A tryptophan sits in a short helical stretch of the lipoprotein NlpC from Gammaproteobacteria, with a tyrosine beside it and a loop rich in serine and threonine close by. That mix of aromatic rings and hydroxyl groups was part of the surface offered to a 113-residue nanobody.

Target sequence: MNVPLSSSPSFTNVYKEWKGTPYKLGGTTQKGIDCSAFVQVGFADVLNMQLPRTTAEQARKGKWVDIKALKKGDLVFFKTGRRLRHVGIYMGNSEFLHASTSQGVMISNLKNPYWQRTYWQARRITP

Starting nanobody: QVQLVESGGGLVQPGRSLRLSCAASGYTIRLAPLAWYRQAPGKQRELVASITFLNETEYADSVKGRFTISRDNGKNTVYLQMNSLKPEDTAVYYCNVPEDNYWGQGTQVTVSS

The predicted pose of the binder on its target:
């Protein structure tokens, strides 16, 4: 008996479905989405978890994680302006999945000087 | 391919003004954070001015009140207006797209009597 050919939810599959979706502040759809709404999509699809709508609220959930201890699925947060915060999903190998303001849904690298300089904290959200 | 091309540098006397331009091609700046950096001889490259995707600006203390970063999305161009120039402003100025680590080639600004 063969194992059924069904796709399991994964952050890689969320990326494939949403890649290139443009950024839109306050957006929640594939016509435009912001960073925290995209994280909500990922956690709902992959982990069947509901996260708060805003980056500020998401930044207070779960347990704090040291950057050296990041694991796939951890949330990574950035201070991108005086009141601007940004969030993505760690994918391993210094990569994170997010809705970039300039290029939409994409994978970026924590070793990039901008993302290093703006890095704020990481959180692990577990059931 | 992404290109950032700075222009508007030159030799000027103290107290004068220059406007630097950075034209982007292969990259749309409309919702991008953008920055200007400078590097004087023998010094580390330093952030001069930045602008967020919501057009909030930040400046190095040494240039506040004298320099202004702005963007023109229609021309896909970011600017640095530099007023009241001082010899200390002498440097190569670089345009930068921080999120994707793109840099221009730089334009020289020399402020000298």
């Amino acid at each position: 008996m063969n194992v059924p050919l069904s796709s399991s939810p994964s952050f890689t599959n969320v990326y494939k479905e949403w890649k290139g979706t443009p950024y839109k502040l306050g957006g929640t759809t594939q016509k435009g989405i912001d960073c925290s709404a995209f994280v909500q999509v990922g956690f709902a699809d992959v982990l069947n978890m509901q996260l708060p709508r805003t980056t500020a609220e998401q930044a207070r959930k779960g347990k704090w994680v040291d950057i050296k201890a990041l694991k796939k699925g951890d949330l990574v947060f950035f201070k991108t302006g005086r009141r601007l915060r940004h969030v993505g999903i760690y994918m391993g190998n210094s990569e994170f999945l997010h809705a970039s303001t300039s290029q939409g849904v994409m994978i970026s690298n924590l070793k990039n000087p901008y993302w290093q300089r703006t890095y704020w904290q990481a959180r692990r959200i577990t059931p | 391919q992404v290109q950032l091309v700075e222009s508007g540098g030159g030799l000027v006397q103290p107290g004068r003004s220059l406007r630097l331009s950075c034209a982007a091609s292969g990259y749309t700046i409309r919702l991008a954070p953008l920055a200007w950096y400078r590097q004087a001889p023998g010094k580390q490259r330093e952030l001069v001015a930045s602008i967020t995707f919501l057009n909030e600006t930040e400046y190095a203390d040494s240039v506040k009140g004298r320099f202004t970063i702005s963007r023109d999305n229609g021309k896909n161009t970011v600017y640095l207006q530099m007023n009241s120039l001082k010899p200390e402003d002498t440097a190569v100025y670089y345009c930068n797209v921080p999120e994707d680590n793109y840099w221009g080639q730089g334009t020289q600004v020399t402020v000298s009597s």

Every structure and binding outcome here came from a prediction model, and none was measured. Residues are numbered sequentially along each chain, with no antibody numbering scheme.

At the start, the nanobody's CDR1 loop lay against the target's T101 to Q103, and CDR2 met the target's Y23, R82 and L84. CDR3 reached both the target's hydroxyl loop, S100 to S102, and its aromatic pair, Y114 and W115. Each candidate was made from, and compared with, the best design so far, called the parent sequence.

## Candidate 1: L31→Q

In CDR1, L31 rested against the target's T101 and hydrogen-bonded to it through its own backbone. Modelled in complex with the target, the L31→Q variant appeared to be a stronger binder, and it became the parent sequence.

Glutamine kept that bond and added side-chain hydrogen bonds to the backbone of the target's Y23 and T101. An amide probably suits this exposed backbone better than a hydrocarbon does.

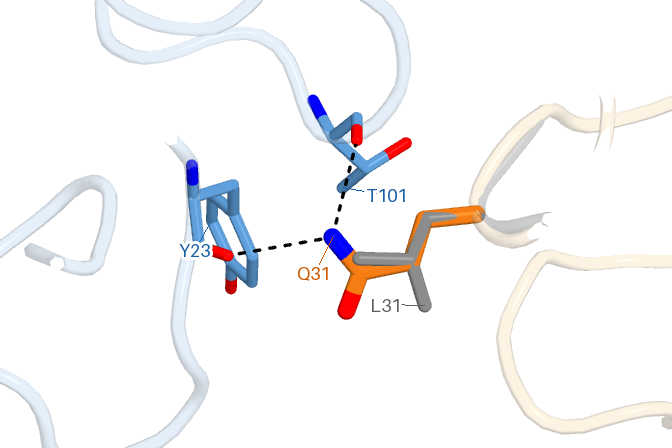
L31→Q beside the target's Y23 and T101, with the old side chain gray, the new one orange and target residues blue. Each close-up shows one of several predicted models, with close polar atoms joined by dashes; a bond that most other predictions lack is treated as absent in the text.

## Candidate 2: Y27→H/T52→D

The binder's Y27 hydrogen-bonded to the target's S102 and leaned on Q103, while T52 in CDR2 touched the target's L84. Following Y27→H/T52→D, the nanobody was predicted to bind about as tightly as before, and neither edit was kept.

Histidine only grazed the tyrosine's partners, and Q31 lost its backbone's hydrogen bond. Aspartate stayed against the target's L84, and the binder's E56 gained a salt bridge to the target's R83. Gains and losses may have cancelled.

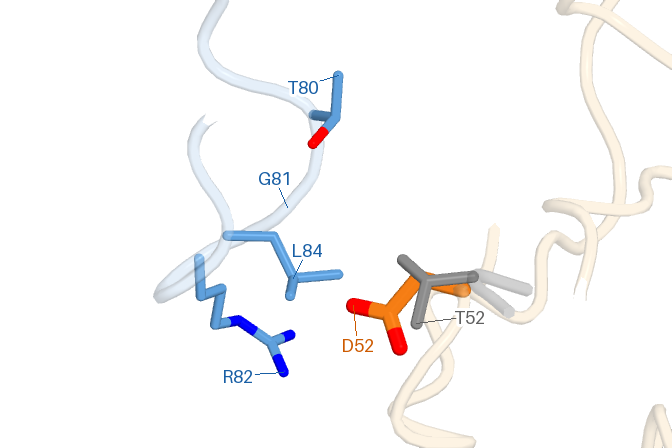
T52→D with the target's T80, G81, R82 and L84.

## Candidate 3: P33→L/D100→N

P33 in CDR1 brushed the target's T101 and Y114, and D100 in CDR3 skimmed the target's S102, Q103, M106 and N112. Computationally, the binder carrying P33→L/D100→N bound far less favorably than the parent sequence.

Leucine met the target's Y114 and asparagine hydrogen-bonded to the target's Q103, which the binder's Y27 stopped leaning on. These contacts hardly explain so large a drop. Removing proline might have loosened CDR1, but neither edit was tested alone.

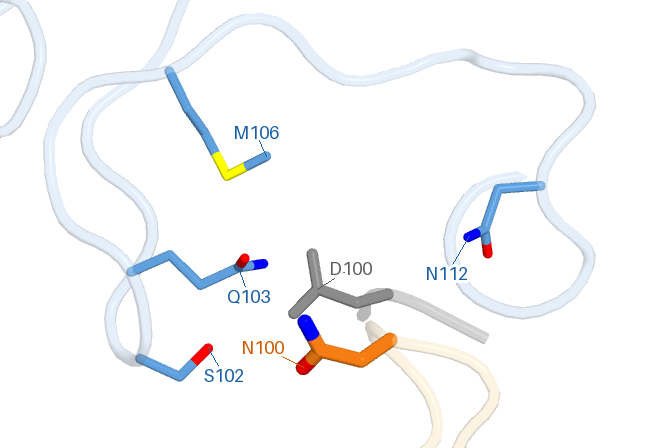
D100→N with the target's S102, Q103, M106 and N112.

## Candidate 4: Y27→F

This edit removed the hydroxyl from Y27, the binder residue engaging the target's S102 and Q103. Put simply, Y27→F was predicted to make the nanobody stick less tightly.

Phenylalanine made no lasting contact, although the binder's Q31 and A32 settled against the target's Y23 and S102, respectively. Losing the tyrosine's contacts may have mattered in this setting, though candidate 2 had largely given them up at no net cost.

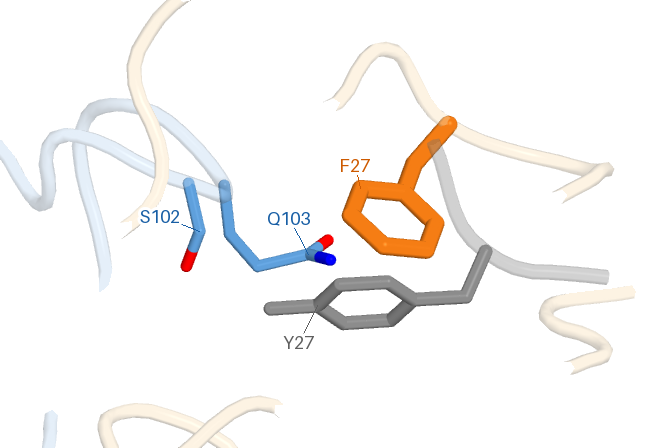
Y27→F beside the target's S102 and Q103.

## Candidate 5: E99→W

E99 in CDR3 hydrogen-bonded to the target's S100 and S102, lay against Y114 and W115, and used its backbone to bond with N112 and W115. Versus the parent sequence, E99→W was predicted to bind far worse.

The variant could not be placed reliably on the target. A bulky indole cannot accept hydrogen bonds as a carboxylate does, and it may not have fitted between the target's loop and helix.

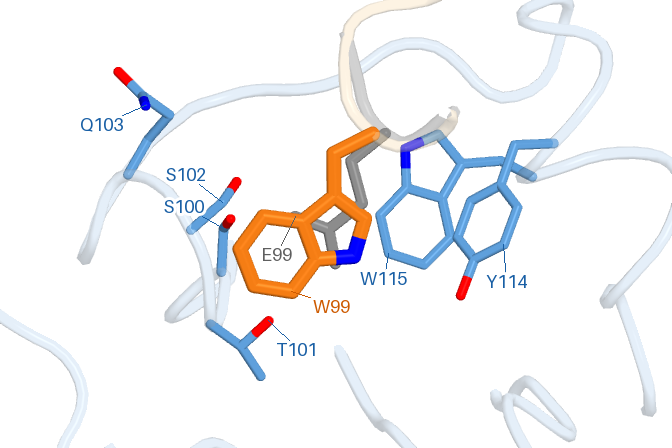
E99→W overlaid on the parent's pose, with the target's S100 to Q103, Y114 and W115.

## Candidate 6: D100→M

The binder's D100 still made only glancing contact with the target's S102, Q103, M106 and N112. D100→M was expected to leave the nanobody better able to bind, and the edit was carried forward.

The new methionine nestled against the target's M106, although the binder's Y27 slipped off the target's Q103. A long, nonpolar side chain probably suits M106 better than a short, charged one that is costly to pull out of water.

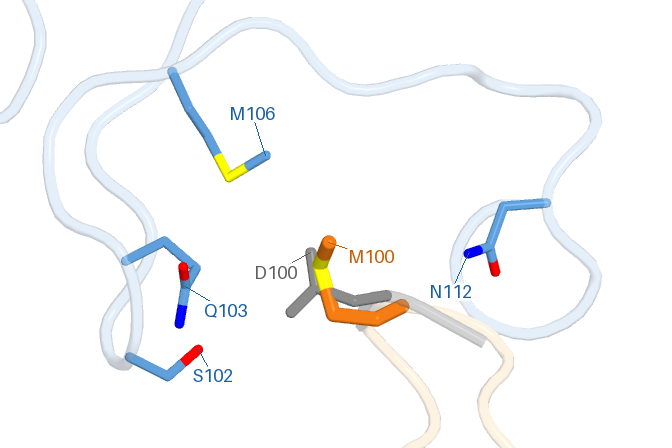
D100→M with the target's S102, Q103, M106 and N112.

## Candidate 7: Q31→R/E99→Q

The binder's Q31 hydrogen-bonded with the target's T101, while E99 bridged the target's serines and aromatic pair. Modelled with the target, the Q31→R/E99→Q variant looked like a far weaker binder.

No trustworthy arrangement of the complex emerged. Neutralizing the glutamate may have weakened its hydrogen bonds, or arginine may have crowded the target's loop. The two effects could not be separated.

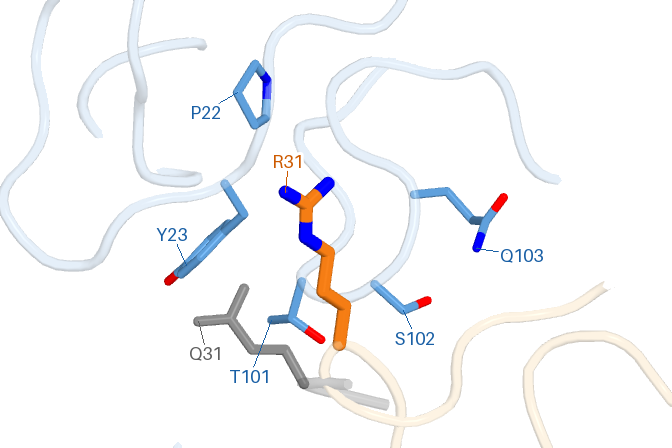
Q31→R overlaid on the parent's pose, with the target's P22, Y23 and T101 to Q103.

## Candidate 8: T57→A

T57 in CDR2 was by now only just in reach of the target's R82. After T57→A, predicted binding was about as tight as before, and the parent sequence stayed as it was.

Alanine had no consistent partner on the target, and the threonine side chain had probably contributed little.

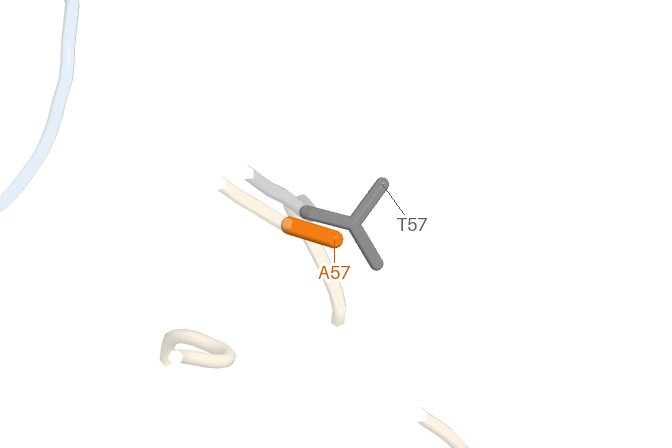
T57→A, with no target residue near enough to be drawn.

## Candidate 9: Q31→K

The binder's Q31 held the target's T101 through both side-chain and backbone hydrogen bonds. In the computation, the binder carrying Q31→K compared unfavorably with the parent sequence.

Lysine kept the bond made by its own backbone, but its side chain bonded to the target's backbone at Y23 instead of T101. Lysine can only donate hydrogen bonds and brings a charge, so the neutral, more versatile amide may be the better match.

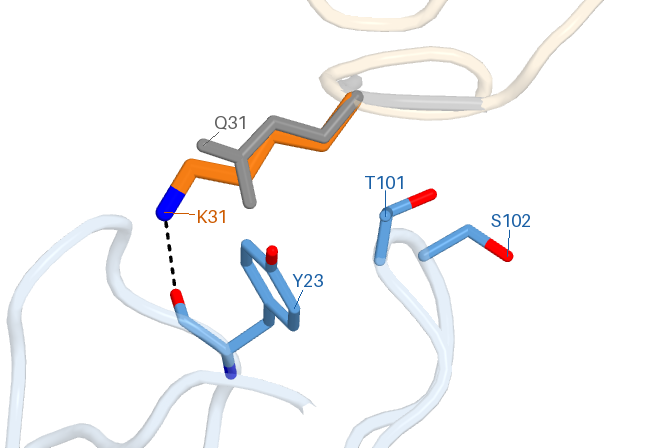
Q31→K with the target's Y23, T101 and S102.

## Candidate 10: L54→I

L54 in CDR2 lightly touched the target's L25 and L84. In short, L54→I left the modelled nanobody sticking much as before, and it was not adopted.

Isoleucine sat more closely against the target's L84 without evident benefit. This nonpolar patch seemed to tolerate either branching pattern.

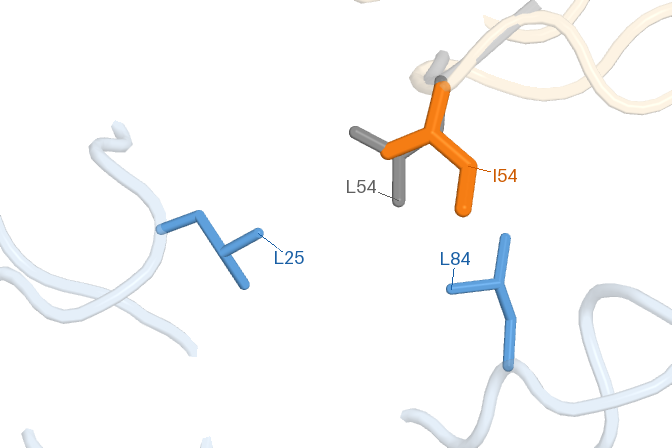
L54→I beside the target's L25 and L84.

## Candidate 11: T52→A

This edit shortened the binder's T52, which lay against the target's L84. Relative to the parent sequence, T52→A was computed to bind worse.

Alanine only skimmed the target's T80 and L84, and new contacts from the binder's P33 and E56 did not compensate. Since aspartate had been tolerated in candidate 2, alanine may simply have been too small.

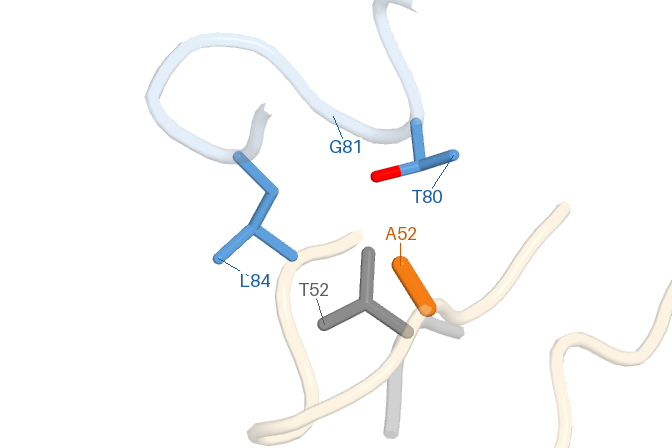
T52→A with the target's T80, G81 and L84.

## Candidate 12: E99→R

Here the charge was reversed at the binder's E99, which bonded to the target's S100 and S102 and rested on Y114 and W115. E99→R was predicted to leave the nanobody far less able to bind.

There was no dependable pose to inspect. Every candidate replacing this glutamate had fared similarly, suggesting that the target's hydroxyls favor a negatively charged acceptor of about this size.

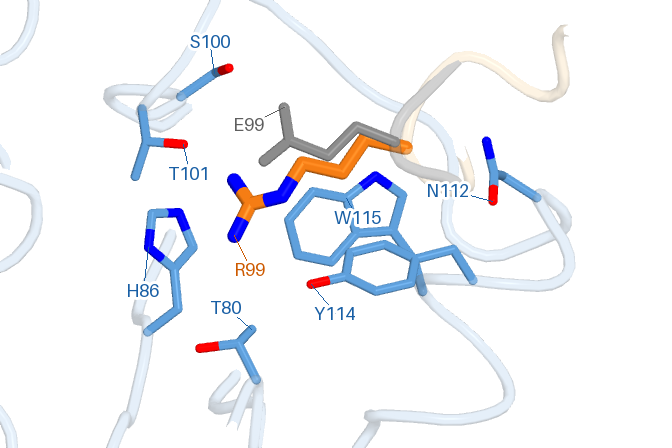
E99→R overlaid on the parent's pose, among target residues including H86, S100, Y114 and W115.

## Candidate 13: V97→L

V97, at the base of CDR3, had no persistent contact with the target. In the modelled complex, the V97→L variant seemed a stronger binder, and it became the parent sequence.

Leucine made no steady contact either. However, the binder's Y27 now pressed on the target's S102 and Q103, and E99 gained a hydrogen bond to the target's T101. The larger side chain probably acted indirectly, by adjusting how the binding loops sat.

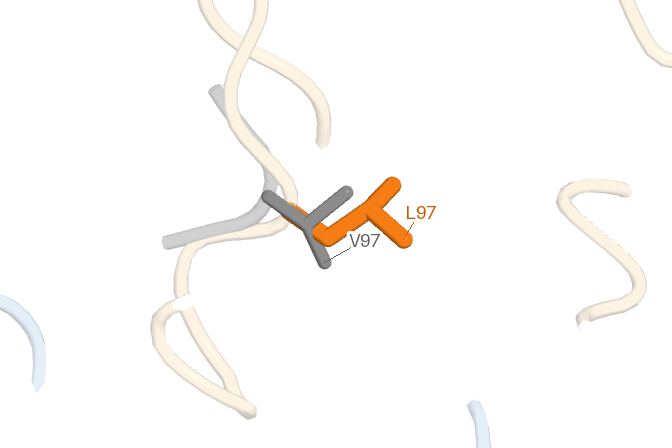
V97→L, with no target residue close enough to show.

## Candidate 14: Y27→F/T28→S

The binder's Y27 hydrogen-bonded to the target's S102 and lay across S102 and Q103, while its neighbor T28 had no regular partner. With Y27→F/T28→S, the nanobody was predicted to bind more tightly, and both edits were kept.

Both new residues merely grazed the target. The binder's A32 met the target's S102 and E99's backbone bonded to the target's W115, while Q31 and E99 each lost a bond to the target's T101. A small shift in seating may explain the gain. Y27→F alone had been unfavorable in an earlier parent, so serine or the intervening edits presumably changed the balance.

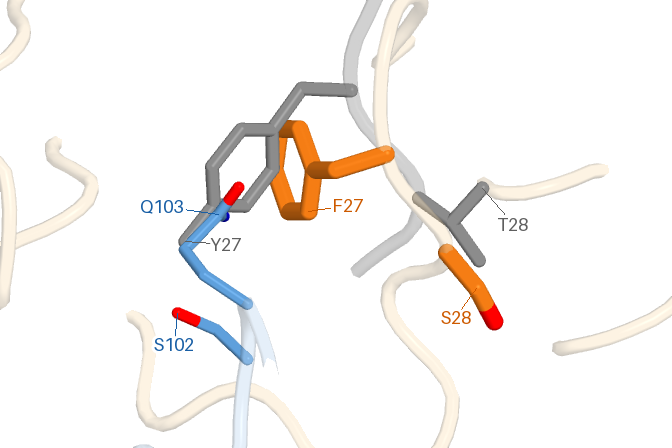
Y27→F/T28→S beside the target's S102 and Q103.

## Candidate 15: F27→Y/S28→N

The binder's F27 and S28 both brushed the target's S102, with F27 also near Q103. Computationally, the binder carrying F27→Y/S28→N bound less favorably than the parent sequence.

Tyrosine recovered its old contacts, and asparagine found no stable ones. The binder lost A32's contact with the target's S102 and E99's backbone bond to the target's W115. Those may have been worth more than the restored contacts, though neither edit could be blamed alone.

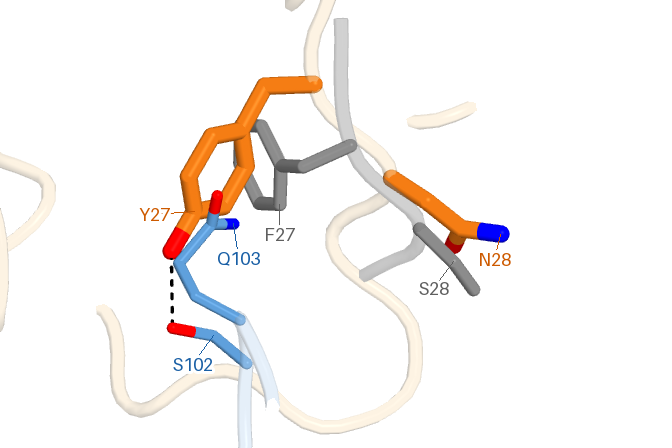
F27→Y/S28→N beside the target's S102 and Q103.

## Candidate 16: T52→V

The binder's T52, still against the target's L84, had its hydroxyl exchanged for a methyl group. Simply put, T52→V was expected to leave the nanobody sticking about as well as before, so threonine stayed.

Valine only brushed the target's T80 and L84, while the binder's F53 and E56 gained contacts and Q31 and L54 lost some. Alanine had been similarly detached yet fared worse, so bulk within CDR2 may matter more than direct contact.

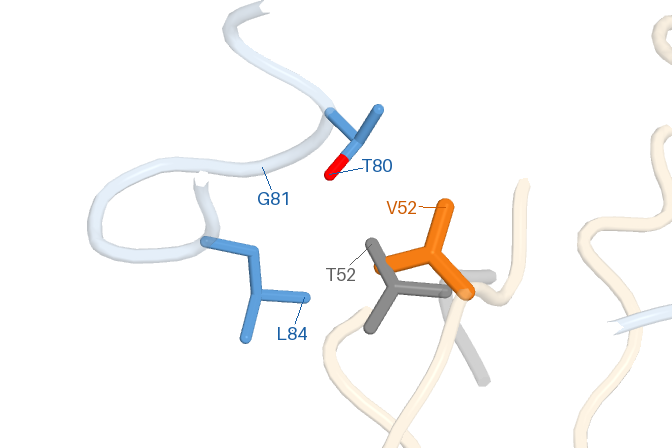
T52→V with the target's T80, G81 and L84.

## Candidate 17: N101→E

N101 in CDR3 sat at the fringe of the target's N112 and P113. Against the parent sequence, N101→E was predicted to bind worse.

Glutamate rested on the target's P113 but formed no salt bridge or hydrogen bond. Bringing an unpaired charge against a nonpolar ring may have cost more than the contact returned.

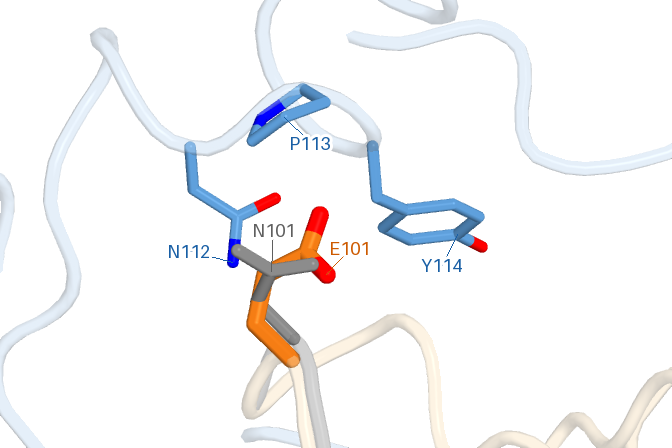
N101→E with the target's N112, P113 and Y114.

## Candidate 18: F53→Y

F53 in CDR2 lay among the target's Y23, L84 and T101. F53→Y was predicted to leave the nanobody about equally able to bind, and the parent sequence was retained.

Tyrosine touched the same residues, suggesting that the ring did the work and the hydroxyl added little.

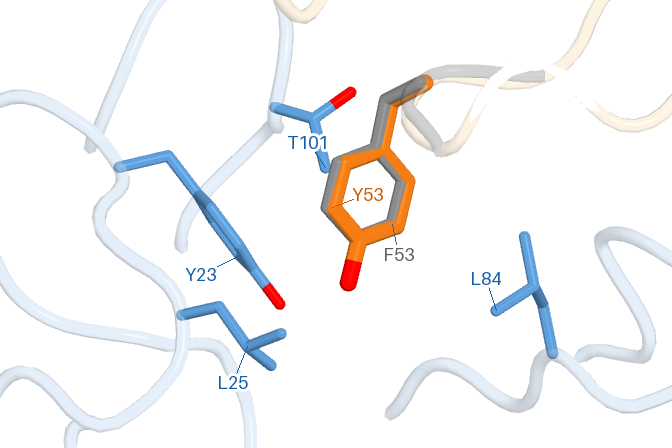
F53→Y with the target's Y23, L25, L84 and T101.

## The resulting design

The best design overall was candidate 14, carrying Y27→F/T28→S/L31→Q/V97→L/D100→M. It was predicted to bind far better than the starting nanobody, with a confidently modelled interface.

Final sequence: QVQLVESGGGLVQPGRSLRLSCAASGFSIRQAPLAWYRQAPGKQRELVASITFLNETEYADSVKGRFTISRDNGKNTVYLQMNSLKPEDTAVYYCNLPEMNYWGQGTQVTVSS

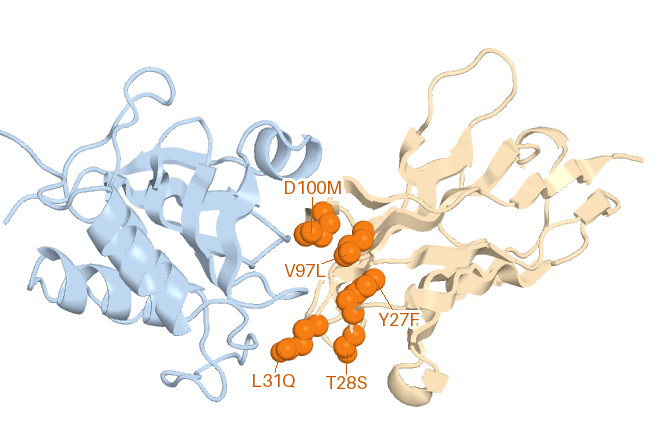
The whole final complex, with the target pale blue, the binder pale orange and side chains that differ from the start as orange spheres.

## What this target wants

Above all, the predictions favored glutamate at binder position 99, bonding to the target's S100 and S102 while lying against Y114 and W115. They also favored a neutral amide at binder position 31 for the target's exposed backbone, methionine at 100 for the target's M106, and leucine at 97, apparently as support for the loops.

In CDR2, either phenylalanine or tyrosine served at 53, either leucine or isoleucine at 54, and something larger than alanine at 52, all around the target's L84. The binder's E58 formed a salt bridge with the target's R82, though it was never varied. In CDR1, F27 and S28 were favored as a pair despite making little contact.

The predictions argued most strongly against replacing the binder's E99 and against the combination P33→L/D100→N. They also discouraged a positive charge at 31, alanine at 52 and glutamate at 101.